Q: The target is an archaeal YgiT-type zinc finger protein: MEKCDECKTGTIQNKEVEYILLGKNLGQYPAMVCNSCGQTLYTADVLDQVEAKARKLGIWGLAAKTRIGTSGNALDVKLPKAITNFLKLEKGQEVLIEPVDEKRFQVAIIR

The starting minibinder is: DLDEEDFFFFLDRLERNRGRRREFEQFLNPGEARFVRQLIRYYRRFRRQGGSDERLFEDFQRMFRHFSRQYHLRYSPQQLFRLFLELYQ

Predicted structure:
Amino acid sequence: MEKCDECKTGTIQNKEVEYILLGKNLGQYPAMVCNSCGQTLYTADVLDQVEAKARKLGIWGLAAKTRIGTSGNALDVKLPKAITNFLKLEKGQEVLIEPVDEKRFQVAIIR
Amino acid sequence: DLDEEDFFFFLDRLERNRGRRREFEQFLNPGEARFVRQLIRYYRRFRRQGGSDERLFEDFQRMFRHFSRQYHLRYSPQQLFRLFLELYQ
């Protein structure tokens, strides 16, 4: 039995686990899981399978680098189409914008 | 460029120095920390099973590609290696 190297109390078990990406269940994949702290390790082959599934579902690599722009005297940022499609955003939909820390802000959909 | 020898030196130092690994992880964002943790666990398991260094290095590159497409990784593998060395001399 292999001891967990993070918590030092649990043991590593081989089992099938659900892989969740952006709230979507991509299915079950073999993984090595600590039965105490839950730390999970995937092989490179499994990670390739996860990527392939995510691409098939259209949710792989949705992060996008962009630049702050302007609209009149205000700053703006254009939302990439892949992100607006995933979130099902529509023109006129109300959002709350708030800072998270000195380097981040978040946009929450108000419903 | 980080070659196989530098890569294994980096992993071996991180694996041996758990306290320093935890300190190093404090300078990383969540995605970077997750990548480093997975890499060390994979390395440890791989060493117990007697796999070849070439296969481990290939798997590392595949894992880095996966994490770089899912998370914001500020650092390349070479930069992570240099950052670790600068912090722990």

What is the site like?

A: It includes an acidic N-terminal loop, strand residues around Leu41, a helix mixing acidic and nonpolar side chains, and a loop around Trp60. The starting binder has no reliable placement on the target. All structures here are computed, so every effect on binding is a prediction rather than a measurement.

Q: What do the binder mutations p.Arg44Lys and p.Asp59Glu do?

A: The variant scores below the start, which remains the running best. Both mutations preserve charge, and neither design docks convincingly, so contacts cannot explain the difference.

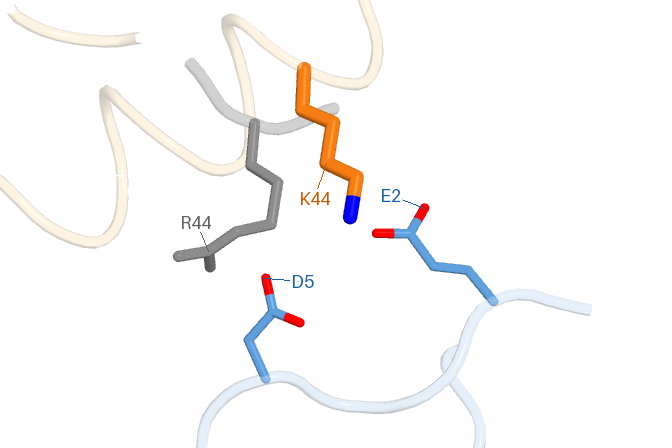
Binder p.Arg44Lys near target Glu2 and Asp5, with the old side chain gray, the new one orange and target residues blue. Dashes in these pictures mark polar contacts in a single prediction; the description keeps to bonds found in a majority of the models.

Q: What about p.Glu32Asp, p.Arg69Gly and p.Gln70Lys?

A: They are predicted to boost binding greatly, giving a new running best with a defined pose. On binder helix 4, Lys70 hydrogen-bonds to target Tyr19 and rests against Trp60, while Gly69 grazes target Trp60 and Gly61. Binder Asp32 makes no lasting contact. Removing a bulky arginine may let the helix approach, but no mutation is tested alone.

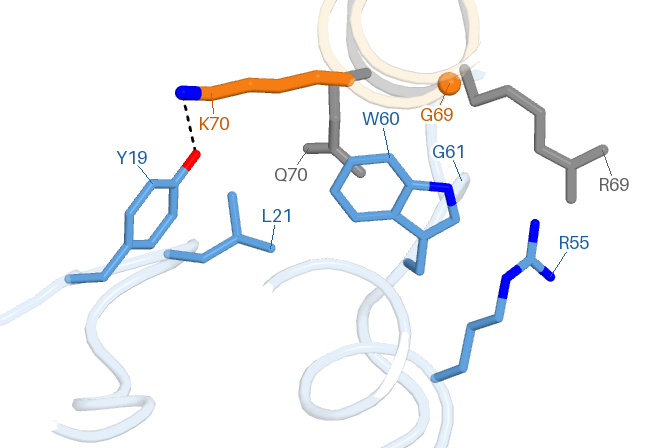
Binder p.Gln70Lys and p.Arg69Gly near target Tyr19, Trp60 and Gly61.

Q: And p.Arg65Gln with p.His66Asn?

A: The modelled interface deteriorates sharply, and the pose becomes uncertain. Binder Arg65 had formed salt bridges with target Asp48 and Glu51, while His66 lay against target Leu47 and Trp60 and hydrogen-bonded to the Leu47 backbone. Smaller, neutral amides probably cannot replace that combination.

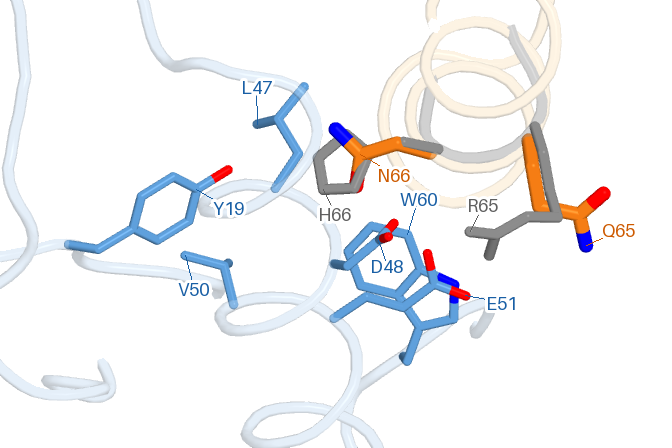
Binder p.His66Asn and p.Arg65Gln, laid onto the earlier pose, near target Leu47, Asp48, Glu51 and Trp60.

Q: How do p.Arg44Asn and p.Phe67Tyr fare?

A: This pair is predicted to weaken binding. On binder helix 3, Arg44 had a salt bridge to target Asp5, which asparagine only brushes. Binder Tyr67 meets target Leu47 more fully than phenylalanine did, apparently without making up for the lost charge.

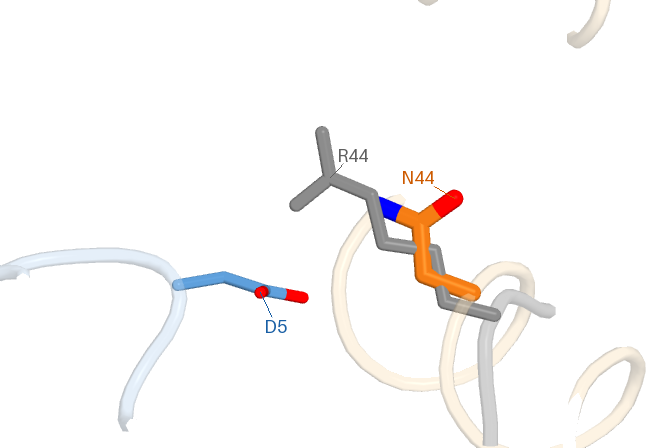
Binder p.Arg44Asn beside target Asp5.

Q: What happens with p.Tyr42Gln, p.Arg62Gln and p.His66Asn?

A: The variant is expected to be a much weaker binder, with no dependable pose. It gives up the salt bridges from binder Arg62 to target Asp45 and Asp48, along with the packing of binder His66 and the light contacts of binder Tyr42. Both variants carrying Asn66 lose their pose, though neither isolates it.

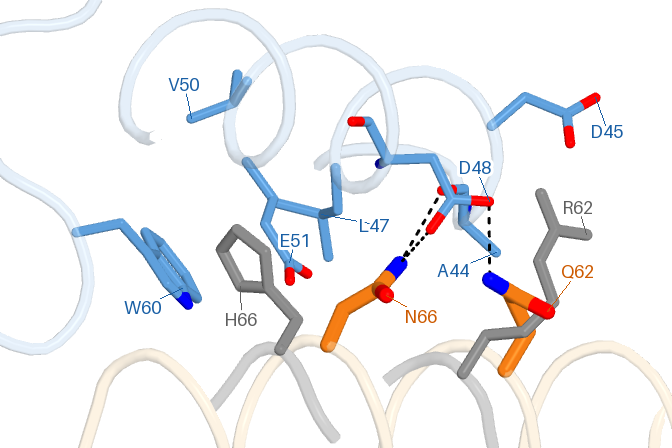
Binder p.His66Asn and p.Arg62Gln near target Asp45, Leu47, Asp48 and Trp60.

Q: What about p.Gln49Arg with p.His66Phe?

A: The modelled interface improves, and this becomes the running best. Binder Phe66 gives up histidine's hydrogen bond but covers target Val50 and Glu51 as well as Leu47 and Trp60, a largely nonpolar patch that plausibly suits its ring. Binder Arg49 pairs with target Glu2, where glutamine had no stable contact. The salt bridge to target Asp5 also passes from binder Arg44 to Arg45. Either mutation could supply the gain.

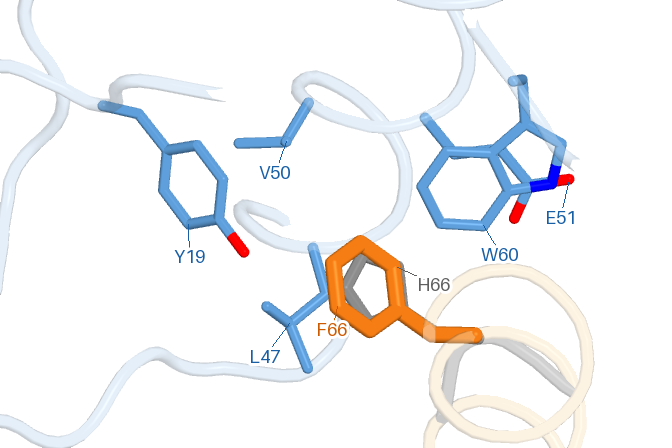
Binder p.His66Phe near target Leu47, Val50, Glu51 and Trp60.

Q: And p.Arg21Glu alone?

A: Predicted binding is essentially unchanged, so the running best stays. Neither side chain at this helix 2 position holds on to the target. Binder Arg44 and Arg45 lose contacts with target Asp5, at no evident cost.

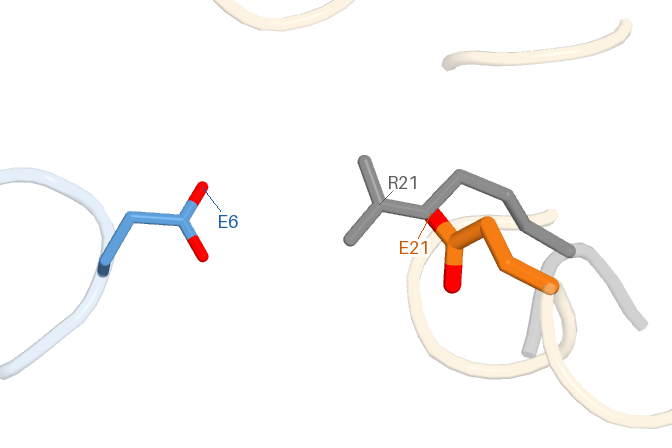
Binder p.Arg21Glu with target Glu6.

Q: What do p.Arg45Tyr and p.Arg62Tyr do?

A: They are predicted to diminish binding severely. Binder Tyr45 lies against target Met32 and Leu41 but lacks arginine's salt bridges to Glu2 and Asp5. Binder Tyr62 hydrogen-bonds to target Asp48 and Glu51 in place of salt bridges to Asp45 and Asp48. Binder Arg49 also loses target Glu2. Neutral rings seem poor substitutes for positive charge on these acidic surfaces.

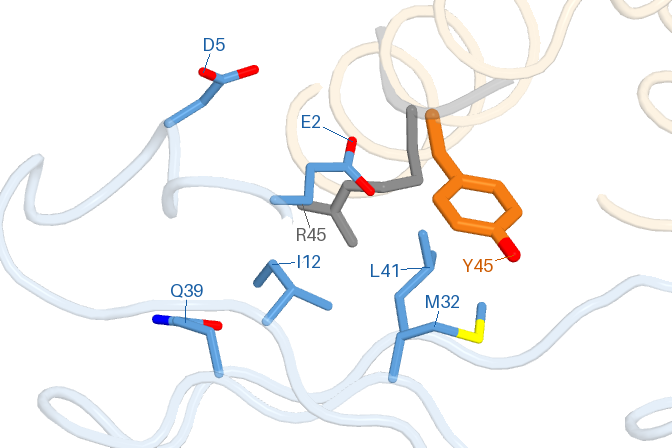
Binder p.Arg45Tyr near target Glu2, Asp5, Met32 and Leu41.

Q: How about p.Asp59Leu, p.Arg62Trp and p.Phe66Met?

A: The variant scores far below the running best and cannot be placed reliably. Binder Asp59 had touched target Ala44, Arg62 had paired with the acidic target helix, and Phe66 had covered the patch beside target Trp60. Losing the charge and the phenyl ring together may be the cause, though their shares are unknown.

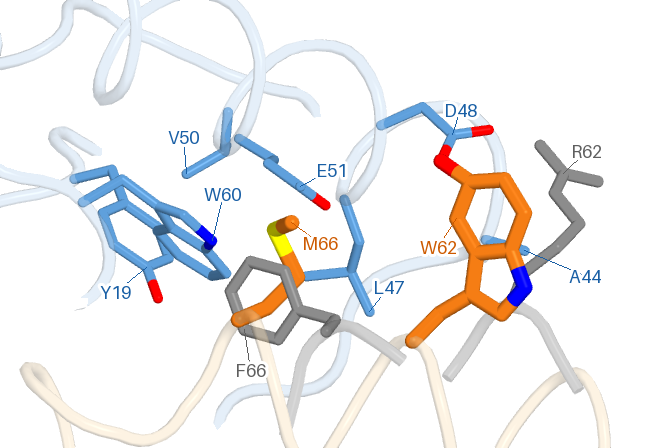
Binder p.Phe66Met and p.Arg62Trp near target Ala44, Leu47, Asp48 and Trp60.

Q: What does p.Arg41Met change?

A: It scores about level and is not carried forward. Methionine trades a salt bridge with target Glu6 for packing against Glu6, Gln39 and Leu41. Binder Arg21 picks up that bridge, while binder Arg45 loses its bridge to target Asp5 and Arg49 its bridge to target Glu2. The gains and losses appear to cancel.

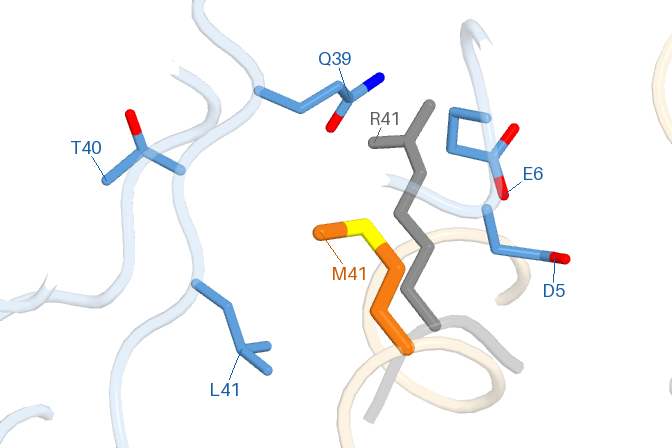
Binder p.Arg41Met near target Glu6, Gln39 and Leu41.

Q: And p.His72Ala?

A: This mutation is predicted to strengthen binding and joins the running best. In the loop after binder helix 4, alanine sits against target Ala63 and Ala64, where histidine reached only Ala63. Binder Gly69 gains a backbone-to-backbone hydrogen bond with target Gly61, and Gln26 a backbone hydrogen bond to target Lys103, although Arg45 loses its bridge to target Asp5. The small methyl group probably lets the chains settle closer.

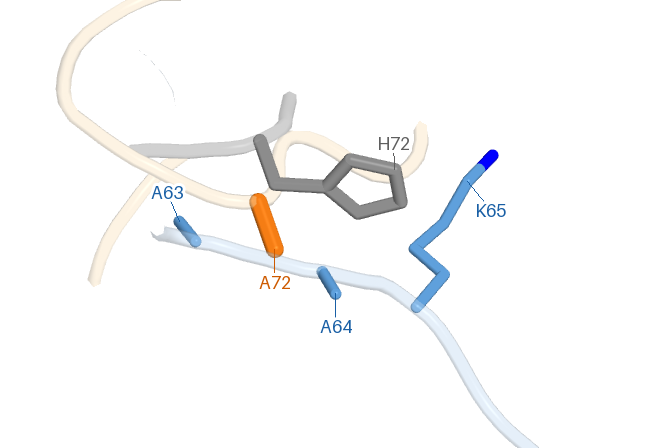
Binder p.His72Ala near target Ala63, Ala64 and Lys65.

Q: What about p.Arg13Phe with p.Arg74Ala?

A: The modelled interface is no better or worse, and neither mutation is kept. Binder position 13 stays out of contact. Binder Ala74 makes a backbone hydrogen bond to target Lys65, which arginine only skimmed, but this and new contacts elsewhere bring no clear benefit.

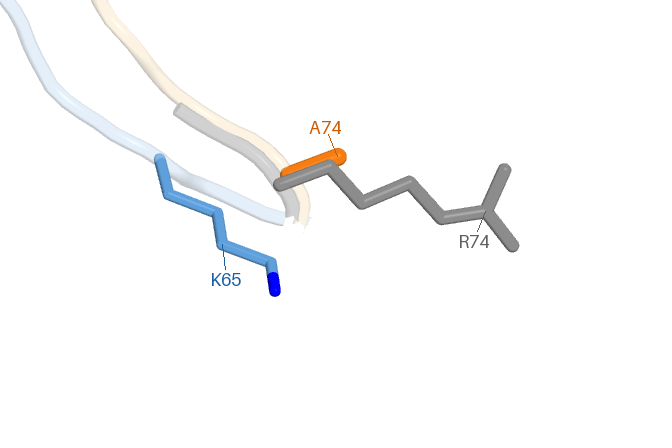
Binder p.Arg74Ala beside target Lys65.

Q: How do p.Gln26Asn and p.Leu28Phe fare?

A: A far weaker binder is expected. Both new residues make backbone hydrogen bonds to target Lys103, so local contacts do not explain it. The cost may lie farther away: binder Arg44 and Arg49 lose salt bridges to target Glu6 and Glu2, and Gly69 loses its bond to target Gly61, despite new bridges from binder Arg48 and Arg65.

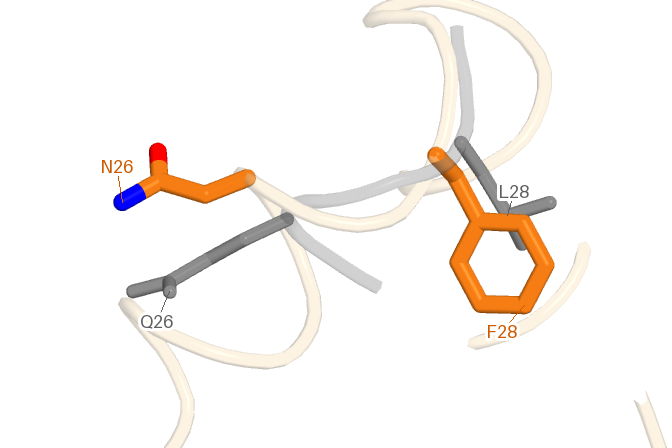
Binder p.Gln26Asn and p.Leu28Phe, with no target residue close enough to draw.

Q: And p.Arg55Leu with p.Ala72Ser?

A: The modelled interface deteriorates markedly. Binder Leu55 cannot keep arginine's salt bridge to target Asp45. The more polar binder Ser72 only grazes target Ala63, where alanine nestled against Ala63 and Ala64. Binder Arg34 also comes near the like-charged target Arg104. Any of these could contribute.

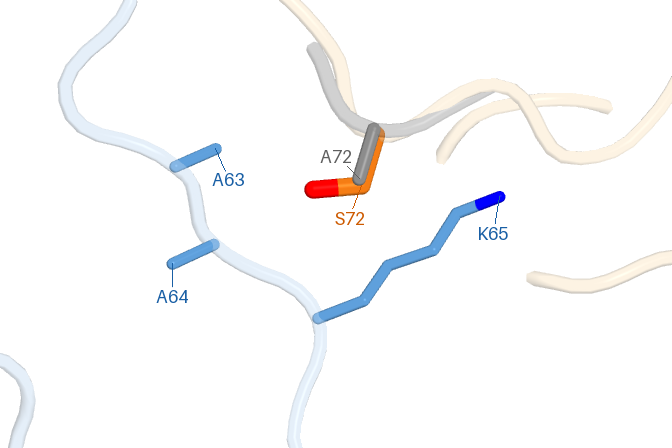
Binder p.Ala72Ser near target Ala63, Ala64 and Lys65.

Q: What do p.Leu11Met and p.Met63Ile do?

A: The variant scores above the running best and replaces it. Binder position 11 has no persistent target contact either way, and Ile63 lightly touches target Ala44 and Leu47, where methionine brushed only Leu47. That hardly explains the gain; better packing within the binder is one possibility.

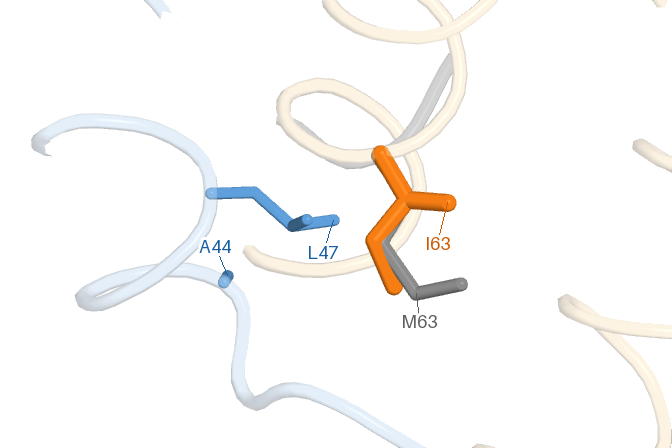
Binder p.Met63Ile near target Ala44 and Leu47.

Q: What happens with p.Leu73Glu?

A: It is predicted to weaken binding greatly. Binder Leu73 only skimmed target Lys65, and glutamate forms no salt bridge there. Binder Gly69 loses its bond to target Gly61 and Arg49 its bridge to target Glu2, although binder Ile63 packs more closely. Leucine may help hold the binder loop in shape.

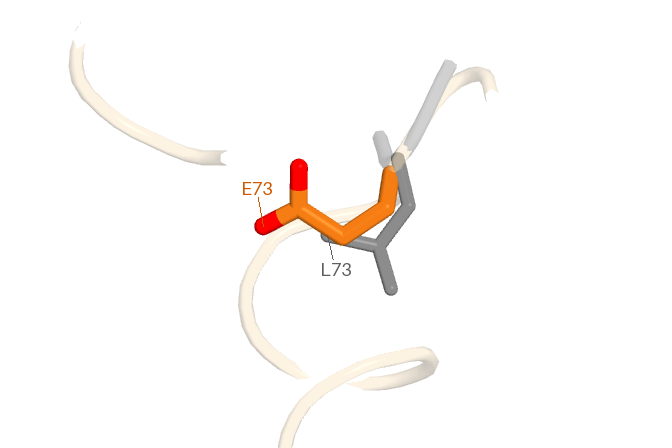
Binder p.Leu73Glu, with no target residue close enough to draw.

Q: How about p.Arg41Gln with p.Leu73Tyr?

A: This variant scores far below the running best. Binder Gln41 touches target Asp5 and Leu41 but lacks arginine's salt bridge to Glu6 and hydrogen bond to Gln39. Binder Tyr73 scarcely reaches target Lys65, and the Gly69 bond to target Gly61 disappears again. Methionine was tolerated at binder position 41, so suspicion leans toward Tyr73, without proof.

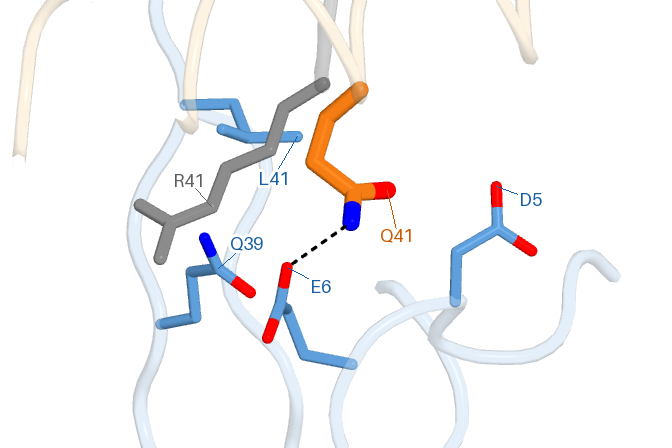
Binder p.Arg41Gln near target Asp5, Glu6, Gln39 and Leu41.

Q: And p.Leu28Phe with p.Arg48Lys?

A: Together they are predicted to diminish binding sharply. Binder Arg48 had touched target Glu2, hydrogen-bonded to the Lys3 backbone and paired with Asp5. Lysine keeps the charge but none of these contacts, perhaps for want of arginine's reach and broad guanidinium group. The binder's Gly69 bond is lost too. Binder Phe28 makes no stable contact, yet appears in another steep decline and may share the blame.

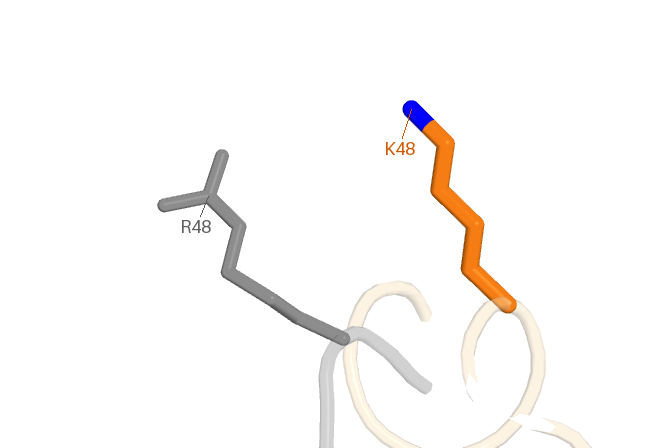
Binder p.Arg48Lys, with the old binder laid onto the new pose and no target residue close enough to draw.

Q: Which design comes out best overall?

A: The one carrying p.Leu11Met, p.Glu32Asp, p.Gln49Arg, p.Met63Ile, p.His66Phe, p.Arg69Gly, p.Gln70Lys and p.His72Ala. Its interface is modelled with confidence, and it is expected to be a far stronger binder than the start.

Its sequence is: DLDEEDFFFFMDRLERNRGRRREFEQFLNPGDARFVRQLIRYYRRFRRRGGSDERLFEDFQRIFRFFSGKYALRYSPQQLFRLFLELYQ

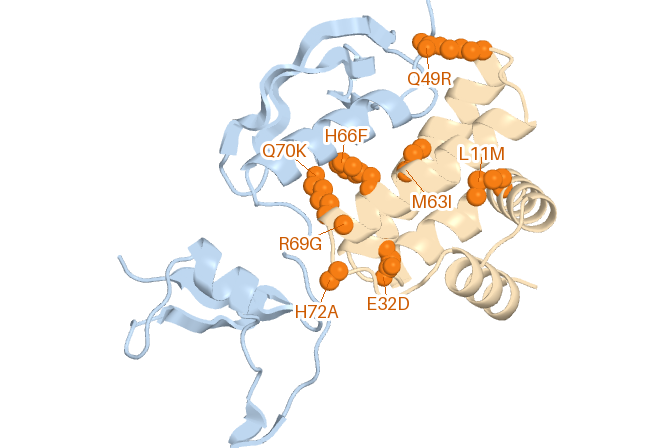
The whole final complex, with the target pale blue, the binder pale orange and side chains that differ from the start as orange spheres.

Q: What does this target want from a binder?

A: The predictions favor positive charge facing two acidic areas. On binder helix 3, Arg44, Arg45, Arg48 and Arg49 engage target Glu2, Asp5 and Glu6, while binder position 41 accepts arginine or methionine. On helix 4, Arg62 pairs with target Asp45 and Asp48.

They also favor a close fit around target Trp60: an aromatic Phe66 over target Leu47 and Val50, a long Lys70 reaching target Tyr19, and small Gly69 and Ala72 against the target loop from Gly61 to Ala64.

In the binder, they argue against glutamate in place of Leu73, and against changes that break the Gly69 backbone bond. Less certainly, because these mutations come in combinations, they disfavor neutral replacements for arginines 44, 45, 55, 62 and 65, as well as Phe28, Lys48, Asn66, Met66, Ser72 and Tyr73.